Biochemist: This site offers a binder greasy side chains with acidic ones right beside them, so covering the former risks stripping water from the latter. The target is a thioredoxin family protein from an Actinomycetes bacterium.

Its sequence is: MSTAPGRTVRVEILARRDCPSRDLAISLVDEAIFATGVPARVEMIDVVTEEQARRRRFLGSPSVRVDGRDVDPWADGRTDYSLSTRIYRTERGLAGGPDVGWIGAALVHAAELAAAGGT

The starting minibinder, our first template, is: SGKSFFEDTLAKFSPEDRERILRLKRRAGPNPSEEEVDEAIREFEEEGASPEAIELLKRYRENLRRRAQ

Here is the predicted structure of the unmutated complex.
Amino acid sequence: MSTAPGRTVRVEILARRDCPSRDLAISLVDEAIFATGVPARVEMIDVVTEEQARRRRFLGSPSVRVDGRDVDPWADGRTDYSLSTRIYRTERGLAGGPDVGWIGAALVHAAELAAAGGT
Amino acid sequence: SGKSFFEDTLAKFSPEDRERILRLKRRAGPNPSEEEVDEAIREFEEEGASPEAIELLKRYRENLRRRAQ
């Protein structure tokens, strides 16, 4: 037990029920958690209606969030919330899910904040 | 890039331990059962894998248990 087990990072996978990239998103999150060893809790969230998409600030399917923040570095400027299919612009080209490195970096960052936090 | 970050995370392991980890991941796929991970831990122990590699698998098992609940 080399880490404090009570500090669990929250990972959310948001997707439409019929999202063809749902399993891809699950696999990318799994790989990032495995590789980093960060204690994490994973929640699947179905986004069903355009109203839910707006309320959740959903940029399309699938989306991945770590402690409430989208893992895509380019997400902050976007406000096009909808039930659409999300296309990710990665160093390797267009993809149906976020880069695994973005997820890994977000996990490590969240764990570092928890360790440094005095609030 | 994400590949660079992923490679850096595993780079701390010896080449032999990295090969064990990658072989396991290739065999089990992206969402192995707890039983598959338990077997892998026993295999790593029998093969003399480092305590750090074994600890990585144990942390992964704990994360899988969180998903099953």
């Amino acid at each position: 037990m080399s880490t404090a087990p009570g500090r669990t990072v929250r990972v959310e996978i948001l997707a439409r029920r019929d999202c063809p990239s749902r399993d891809l998103a699950i696999s990318l999150v799994d790989e990032a958690i495995f590789a980093t060893g960060v204690p994490a809790r994973v929640e699947m969230i179905d986004v069903v209606t355009e109203e839910q998409a707006r309320r959740r600030r959903f940029l399309g399917s699938p989306s991945v969030r770590v402690d409430g923040r989208d893992v895509d570095p380019w997400a902050d400027g976007r406000t096009d919330y909808s039930l659409s299919t999300r296309i990710y612009r990665t160093e390797r080209g267009l993809a149906g899910g976020p880069d695994v490195g973005w997820i890994g970096a977000a996990l490590v960052h969240a764990a570092e904040l928890a360790a440094a936090g005095g609030t | 890039s994400g590949k660079s970050f992923f490679e850096d995370t595993l780079a701390k392991f010896s080449p032999e331990d990295r090969e064990r980890i990658l072989r396991l991941k290739r065999r089990a796929g992206p969402n192995p059962s707890e039983e598959e991970v338990d077997e892998a831990i026993r295999e790593f122990e029998e093969e003399g894998a480092s305590p750090e590699a074994i600890e990585l698998l144990k942390r992964y098992r704990e994360n899988l248990r969180r998903r099953a609940q």

Structural biologist: Every structure and binding effect here is computed, not measured. Initially, binder Ile21, Lys25, Leu56, Leu57 and Tyr60 gather around target Phe34, while binder Tyr60 and Arg67 engage target Asp30.

Biochemist: How would S1K, K25N, E55Q and R66H together change the binder's engagement?

Structural biologist: They greatly weaken predicted engagement, and no reliable bound arrangement emerges. In the template, Lys25 touches target Phe34 and Arg66 touches target Pro39, while the other two positions lack steady contacts. No single substitution can be blamed.

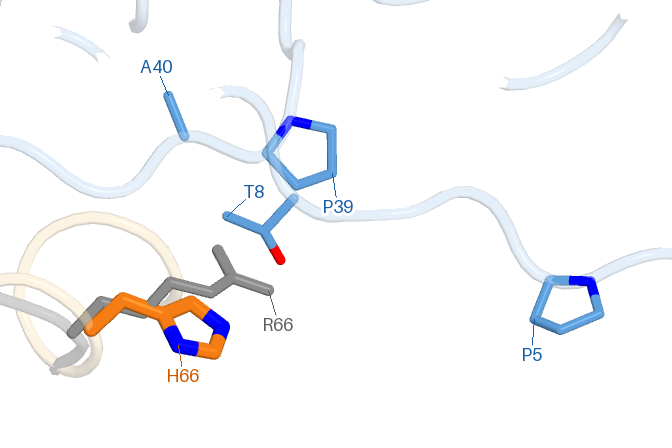
R66H near target Thr8, Pro39 and Ala40, with the old side chain gray, the new one orange and target residues blue. The close-ups each come from a single predicted structure, whose polar contacts are dashed; the description keeps to bonds found in a majority of the models.

Biochemist: With L56Q, would the complex be more or less stable?

Structural biologist: Far less stable, by prediction, with the binder's placement now uncertain. Leu56, in the binder's fourth helix, lies against target Phe34. A polar amide probably makes a poor cover for that ring.

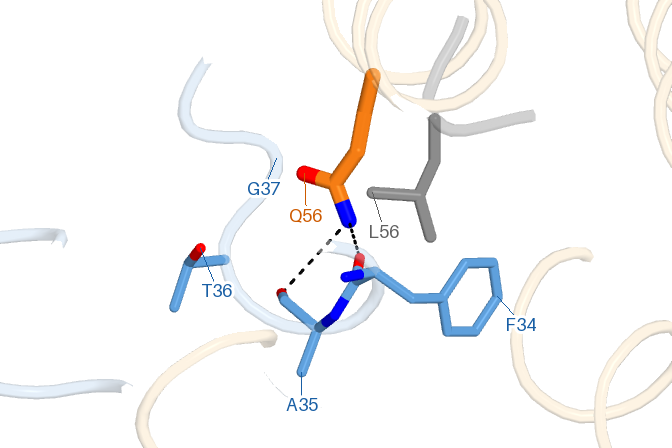
L56Q beside target Phe34, Ala35, Thr36 and Gly37.

Biochemist: Is the candidate with F6L and A68R a better binder than the template?

Structural biologist: Yes, it is predicted to be better, and becomes the template. In the first helix, Phe6 touches target Glu31 and Ala35, whereas Leu6 touches Phe34 and Ala35, trading an acidic neighbour for a hydrophobic one. Binder Pro30 also gains contact with target Asp30. Arg68 makes no steady contact, but the substitutions' effects cannot be separated.

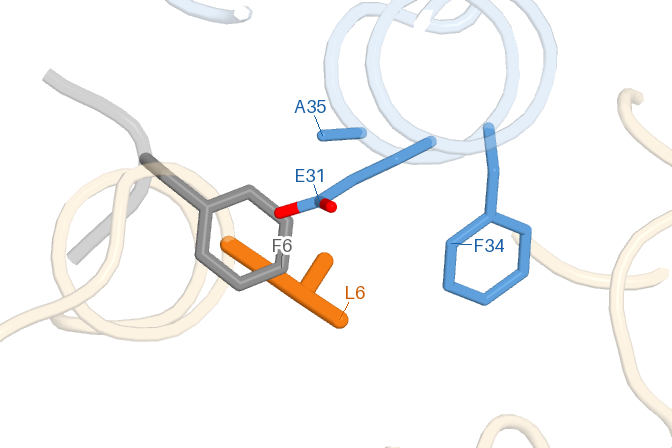
F6L with target Glu31, Phe34 and Ala35, the old binder laid onto the new pose.

Biochemist: Does K25T enhance affinity over that template?

Structural biologist: No, predicted affinity falls sharply, and no convincing complex forms. In this template Lys25, on the second helix, both touches target Phe34 and forms a salt bridge with target Asp30. Threonine presumably lacks the reach and charge for that double role.

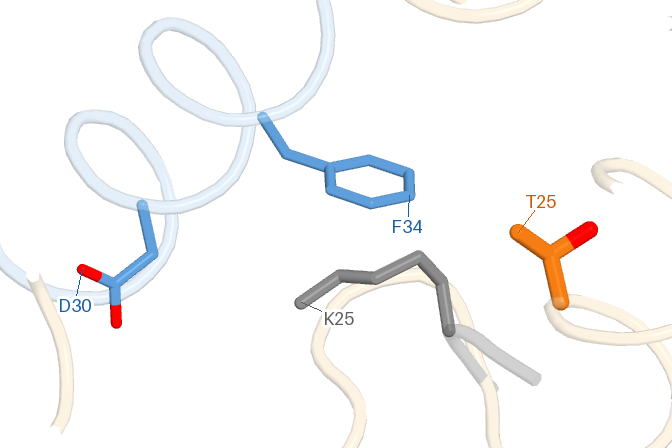
K25T near target Asp30 and Phe34.

Biochemist: Do G2E, K25F, P30Y and L56W hurt or help?

Structural biologist: They hurt predicted binding badly, leaving no dependable pose. Bulky rings replace Lys25 and Leu56, both beside target Phe34, and the loop's Pro30, beside target Ser27 and Asp30. Crowding or the lost charge could be responsible.

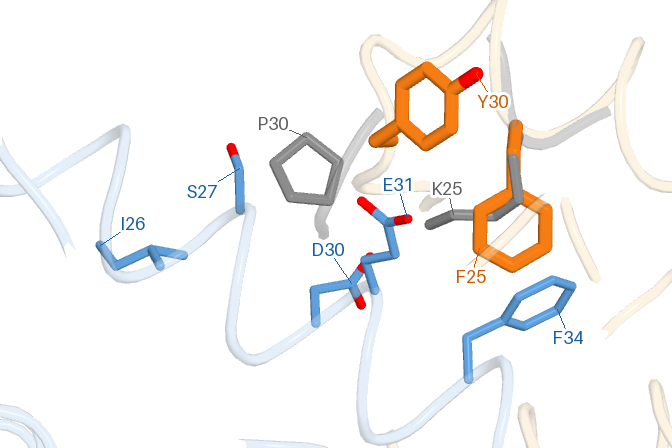
P30Y and K25F laid onto the earlier pose, near target Ser27, Asp30 and Phe34.

Biochemist: Is I21F with R67Y better, worse or a tie?

Structural biologist: Much worse in the model, which cannot place this candidate confidently. The template's Ile21 touches target Phe34, and its Arg67 pairs with target Asp30 and touches Val42. Either substitution could be at fault.

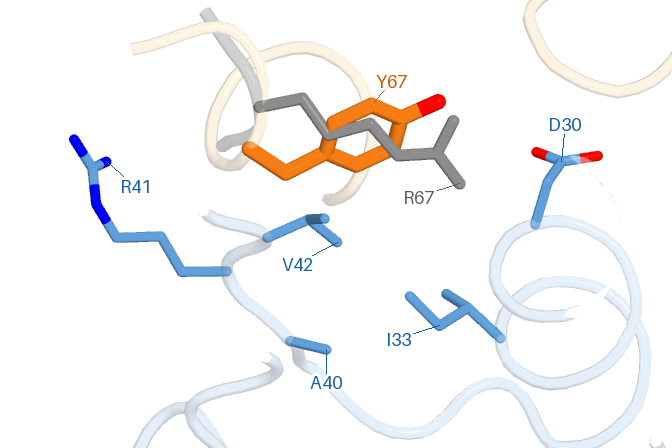
R67Y laid onto the earlier pose, near target Asp30, Ile33 and Val42.

Biochemist: What do K3L and R59F do to engagement?

Structural biologist: Predicted engagement is far weaker. Position 3 stays out of steady contact. Arg59 touches target Gly37, but Phe59 meets Thr8 and Pro39 instead, and the binder shifts. Despite gains elsewhere, binder Phe5 loses target Ala35, Val100 and Gly101, which may be the greater cost.

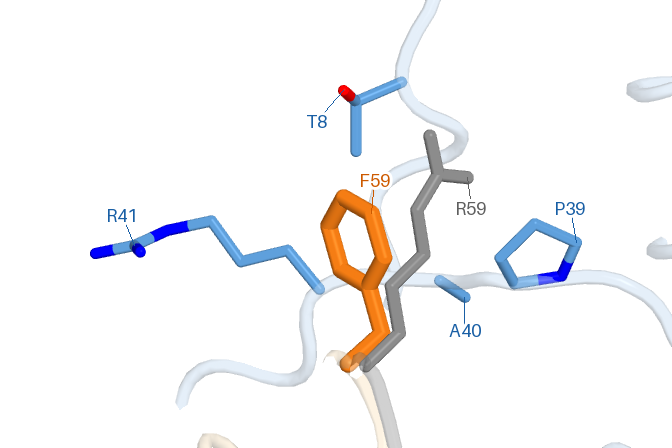
R59F with target Thr8 and Pro39, the old binder laid onto the new pose.

Biochemist: Would K25W, L56V, Y60V and Q69N make the complex more or less stable?

Structural biologist: The prediction is much less stable, without a trustworthy arrangement. This candidate alters the binder's cover over target Phe34 at positions 25, 56 and 60. It also removes the lysine charge and tyrosine hydroxyl serving target Asp30, so the causes are entangled.

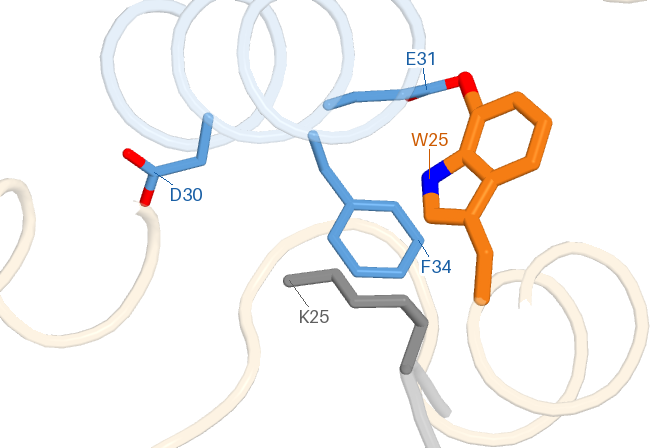
K25W near target Asp30, Glu31 and Phe34.

Biochemist: Do S4W and Y60W make a better binder?

Structural biologist: No, a far poorer one is predicted. Trp4 adds a contact with target Arg92. Like Tyr60, Trp60 hydrogen-bonds to target Asp30 and touches Phe34, though it no longer nestles against Asp30. These contacts hardly explain so large a drop.

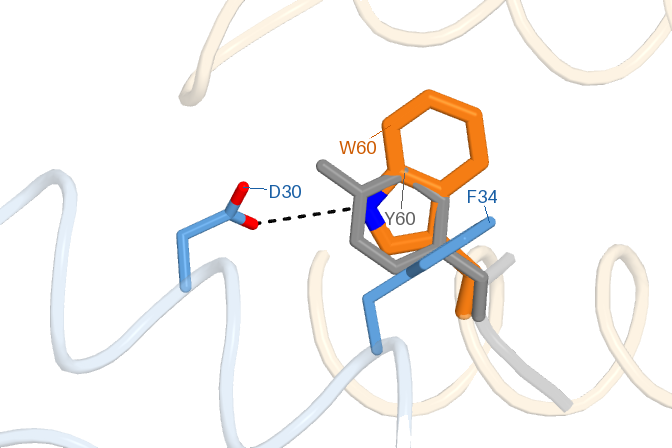
Y60W with target Asp30 and Phe34.

Biochemist: Is affinity enhanced by P30R and Y60K?

Structural biologist: No, computed affinity is greatly diminished, and the pose is unresolved. Both original binder residues touch target Asp30, so positive charges might seem suitable. But the candidate gives up proline's loop rigidity and the tyrosine ring against target Phe34, and either could matter.

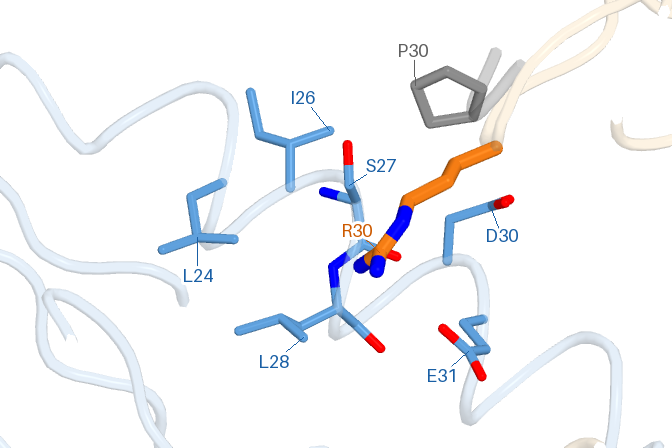
P30R laid onto the earlier pose, near target Ser27, Asp30 and Glu31.

Biochemist: Does R67W hurt or help?

Structural biologist: It helps predicted binding, and is carried into the template. Arg67's salt bridge to target Asp30 goes, but Trp67 still touches Asp30 and Val42 and extends to Ile26, Val29 and Ile33. The backbone of binder Asn31 also gains a hydrogen bond to Asp30. Burying that hydrophobic patch under an indole apparently outweighs an ion pair.

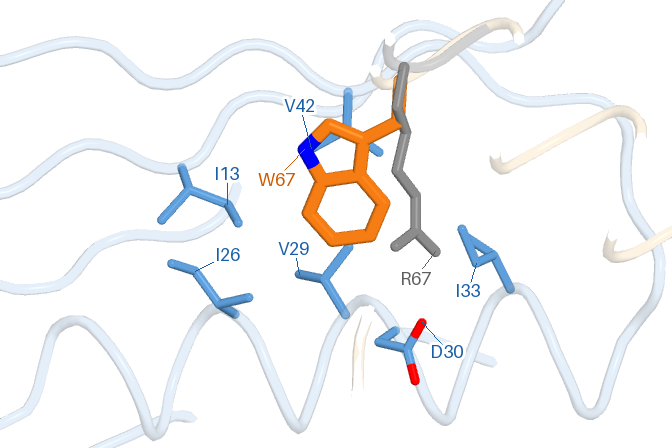
R67W with target Ile26, Val29, Asp30, Ile33 and Val42.

Biochemist: Better, worse or a tie for T9R, K25R, N63S and W67R?

Structural biologist: Far worse, as modelled. Arg67 regains its salt bridge but surrenders most of the hydrophobic patch. Arg25 only grazes target Glu31, abandoning Asp30 and Phe34. Ser63 keeps Asn63's hydrogen bond to the target's Ala40 backbone but loses the one to Val38, along with contact to Ile33 and Pro39. Arg9 adds target Thr36, yet binder Asn31 and Tyr60 lose their hydrogen bonds to Asp30. The damage may well be shared.

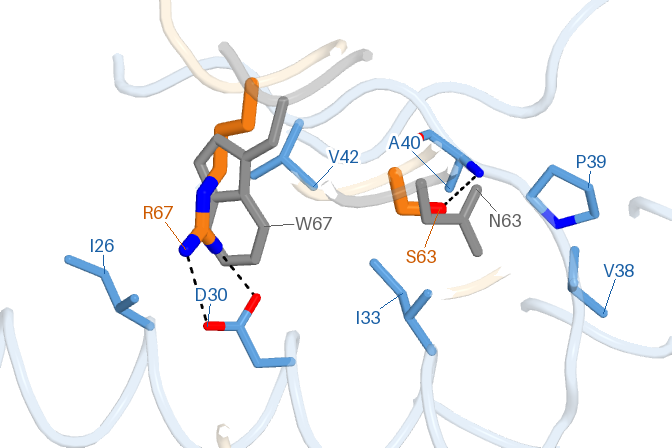
W67R and N63S with target Ile26, Asp30, Ile33, Val38 and Ala40.

Biochemist: How would T9V, A11K, R26E and K58R change engagement?

Structural biologist: They strengthen predicted engagement, and this candidate becomes the template. Val9 touches target Ala35 just as Thr9 does, and the other positions have no steady contact before or after. Swapping a hydroxyl for a methyl might suit alanine, but the contacts leave the gain unexplained.

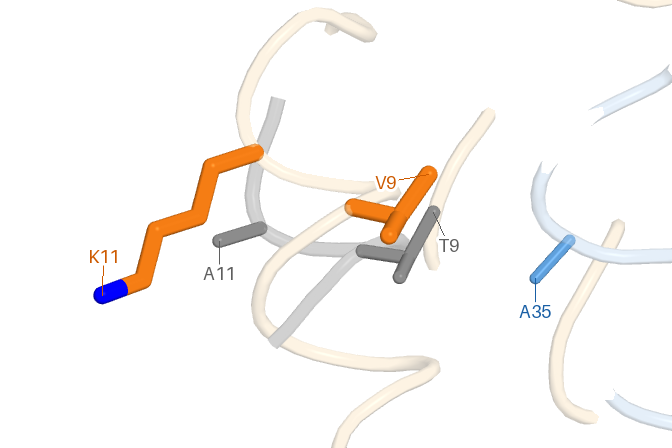
T9V and A11K, shown with target Ala35.

Biochemist: Is the complex more or less stable with Y60R?

Structural biologist: It is expected to be much less stable. Arg60 replaces tyrosine's hydrogen bond to target Asp30 with a salt bridge and still touches Phe34, but binder Asn31 loses its backbone bond to Asp30. Since candidates carrying valine, tryptophan or lysine here also fare poorly, tyrosine's particular shape and hydroxyl may matter more than charge.

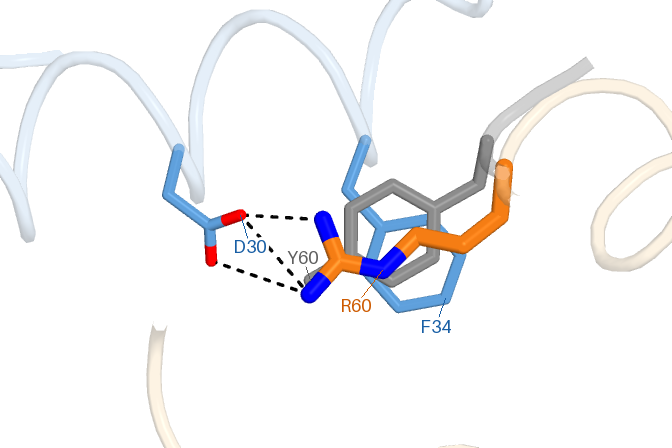
Y60R with target Asp30 and Phe34.

Biochemist: Would F5L, L6V, N63Y and R66Y give a better binder?

Structural biologist: No, the prediction is much poorer. Leu5 keeps only target Gly104 from Phe5's broad footprint, Val6 loses target Phe34, and Tyr66 loses target Pro39. Tyr63 hydrogen-bonds to target Asp30 instead of the Val38 and Ala40 backbone. The binder shifts, and its Lys25 salt bridge breaks. New contacts elsewhere apparently cannot compensate.

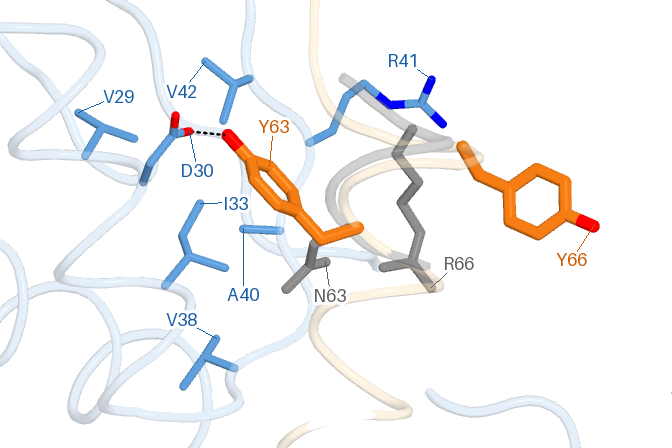
N63Y and R66Y with target Asp30, Ile33, Val38, Ala40 and Val42.

Biochemist: Does R59H enhance affinity?

Structural biologist: No, predicted affinity is comparable, so the template stays. His59 touches target Gly37 as Arg59 does, suggesting that this contact does not need arginine's charge.

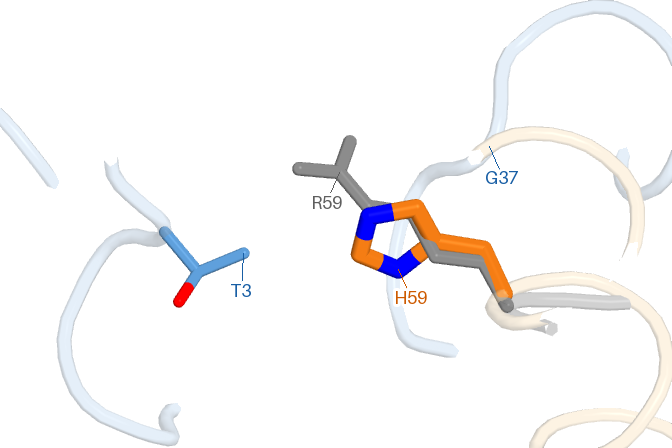
R59H with target Thr3 and Gly37.

Biochemist: Which design comes out best overall?

Structural biologist: The one carrying F6L, T9V, A11K, R26E, K58R, R67W and A68R. It is predicted to bind far better than the start, with a confidently modelled interface.

Its sequence is: SGKSFLEDVLKKFSPEDRERILRLKERAGPNPSEEEVDEAIREFEEEGASPEAIELLRRYRENLRRWRQ

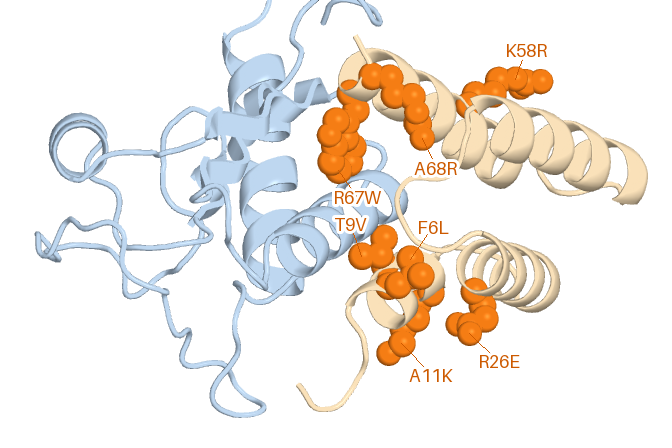
The final complex, with the target pale blue, the binder pale orange and side chains differing from the start as orange spheres.

Biochemist: So what does this target want from a binder?

Structural biologist: The predictions favor a snug, largely hydrophobic collar around target Phe34, made from binder Leu6, Ile21, Leu56, Leu57, Lys25 and Tyr60. The last two also give target Asp30 a positive charge and a hydroxyl, supported by the backbone of binder Asn31. Tryptophan at binder position 67 suits the patch of target Ile26, Val29 and Val42.

The best design also keeps Asn63's amide against the target's Val38 and Ala40 backbone, Phe5 spanning target Ala35, Thr36, Val100, Gly101 and Gly104, and Val9 beside target Ala35, though none of these is tested alone. Position 59 accepts arginine or histidine.

The predictions argue against a polar amide at position 56, shortening Lys25 or replacing Tyr60. They also caution against assuming that a salt bridge to target Asp30 beats a well-fitted ring.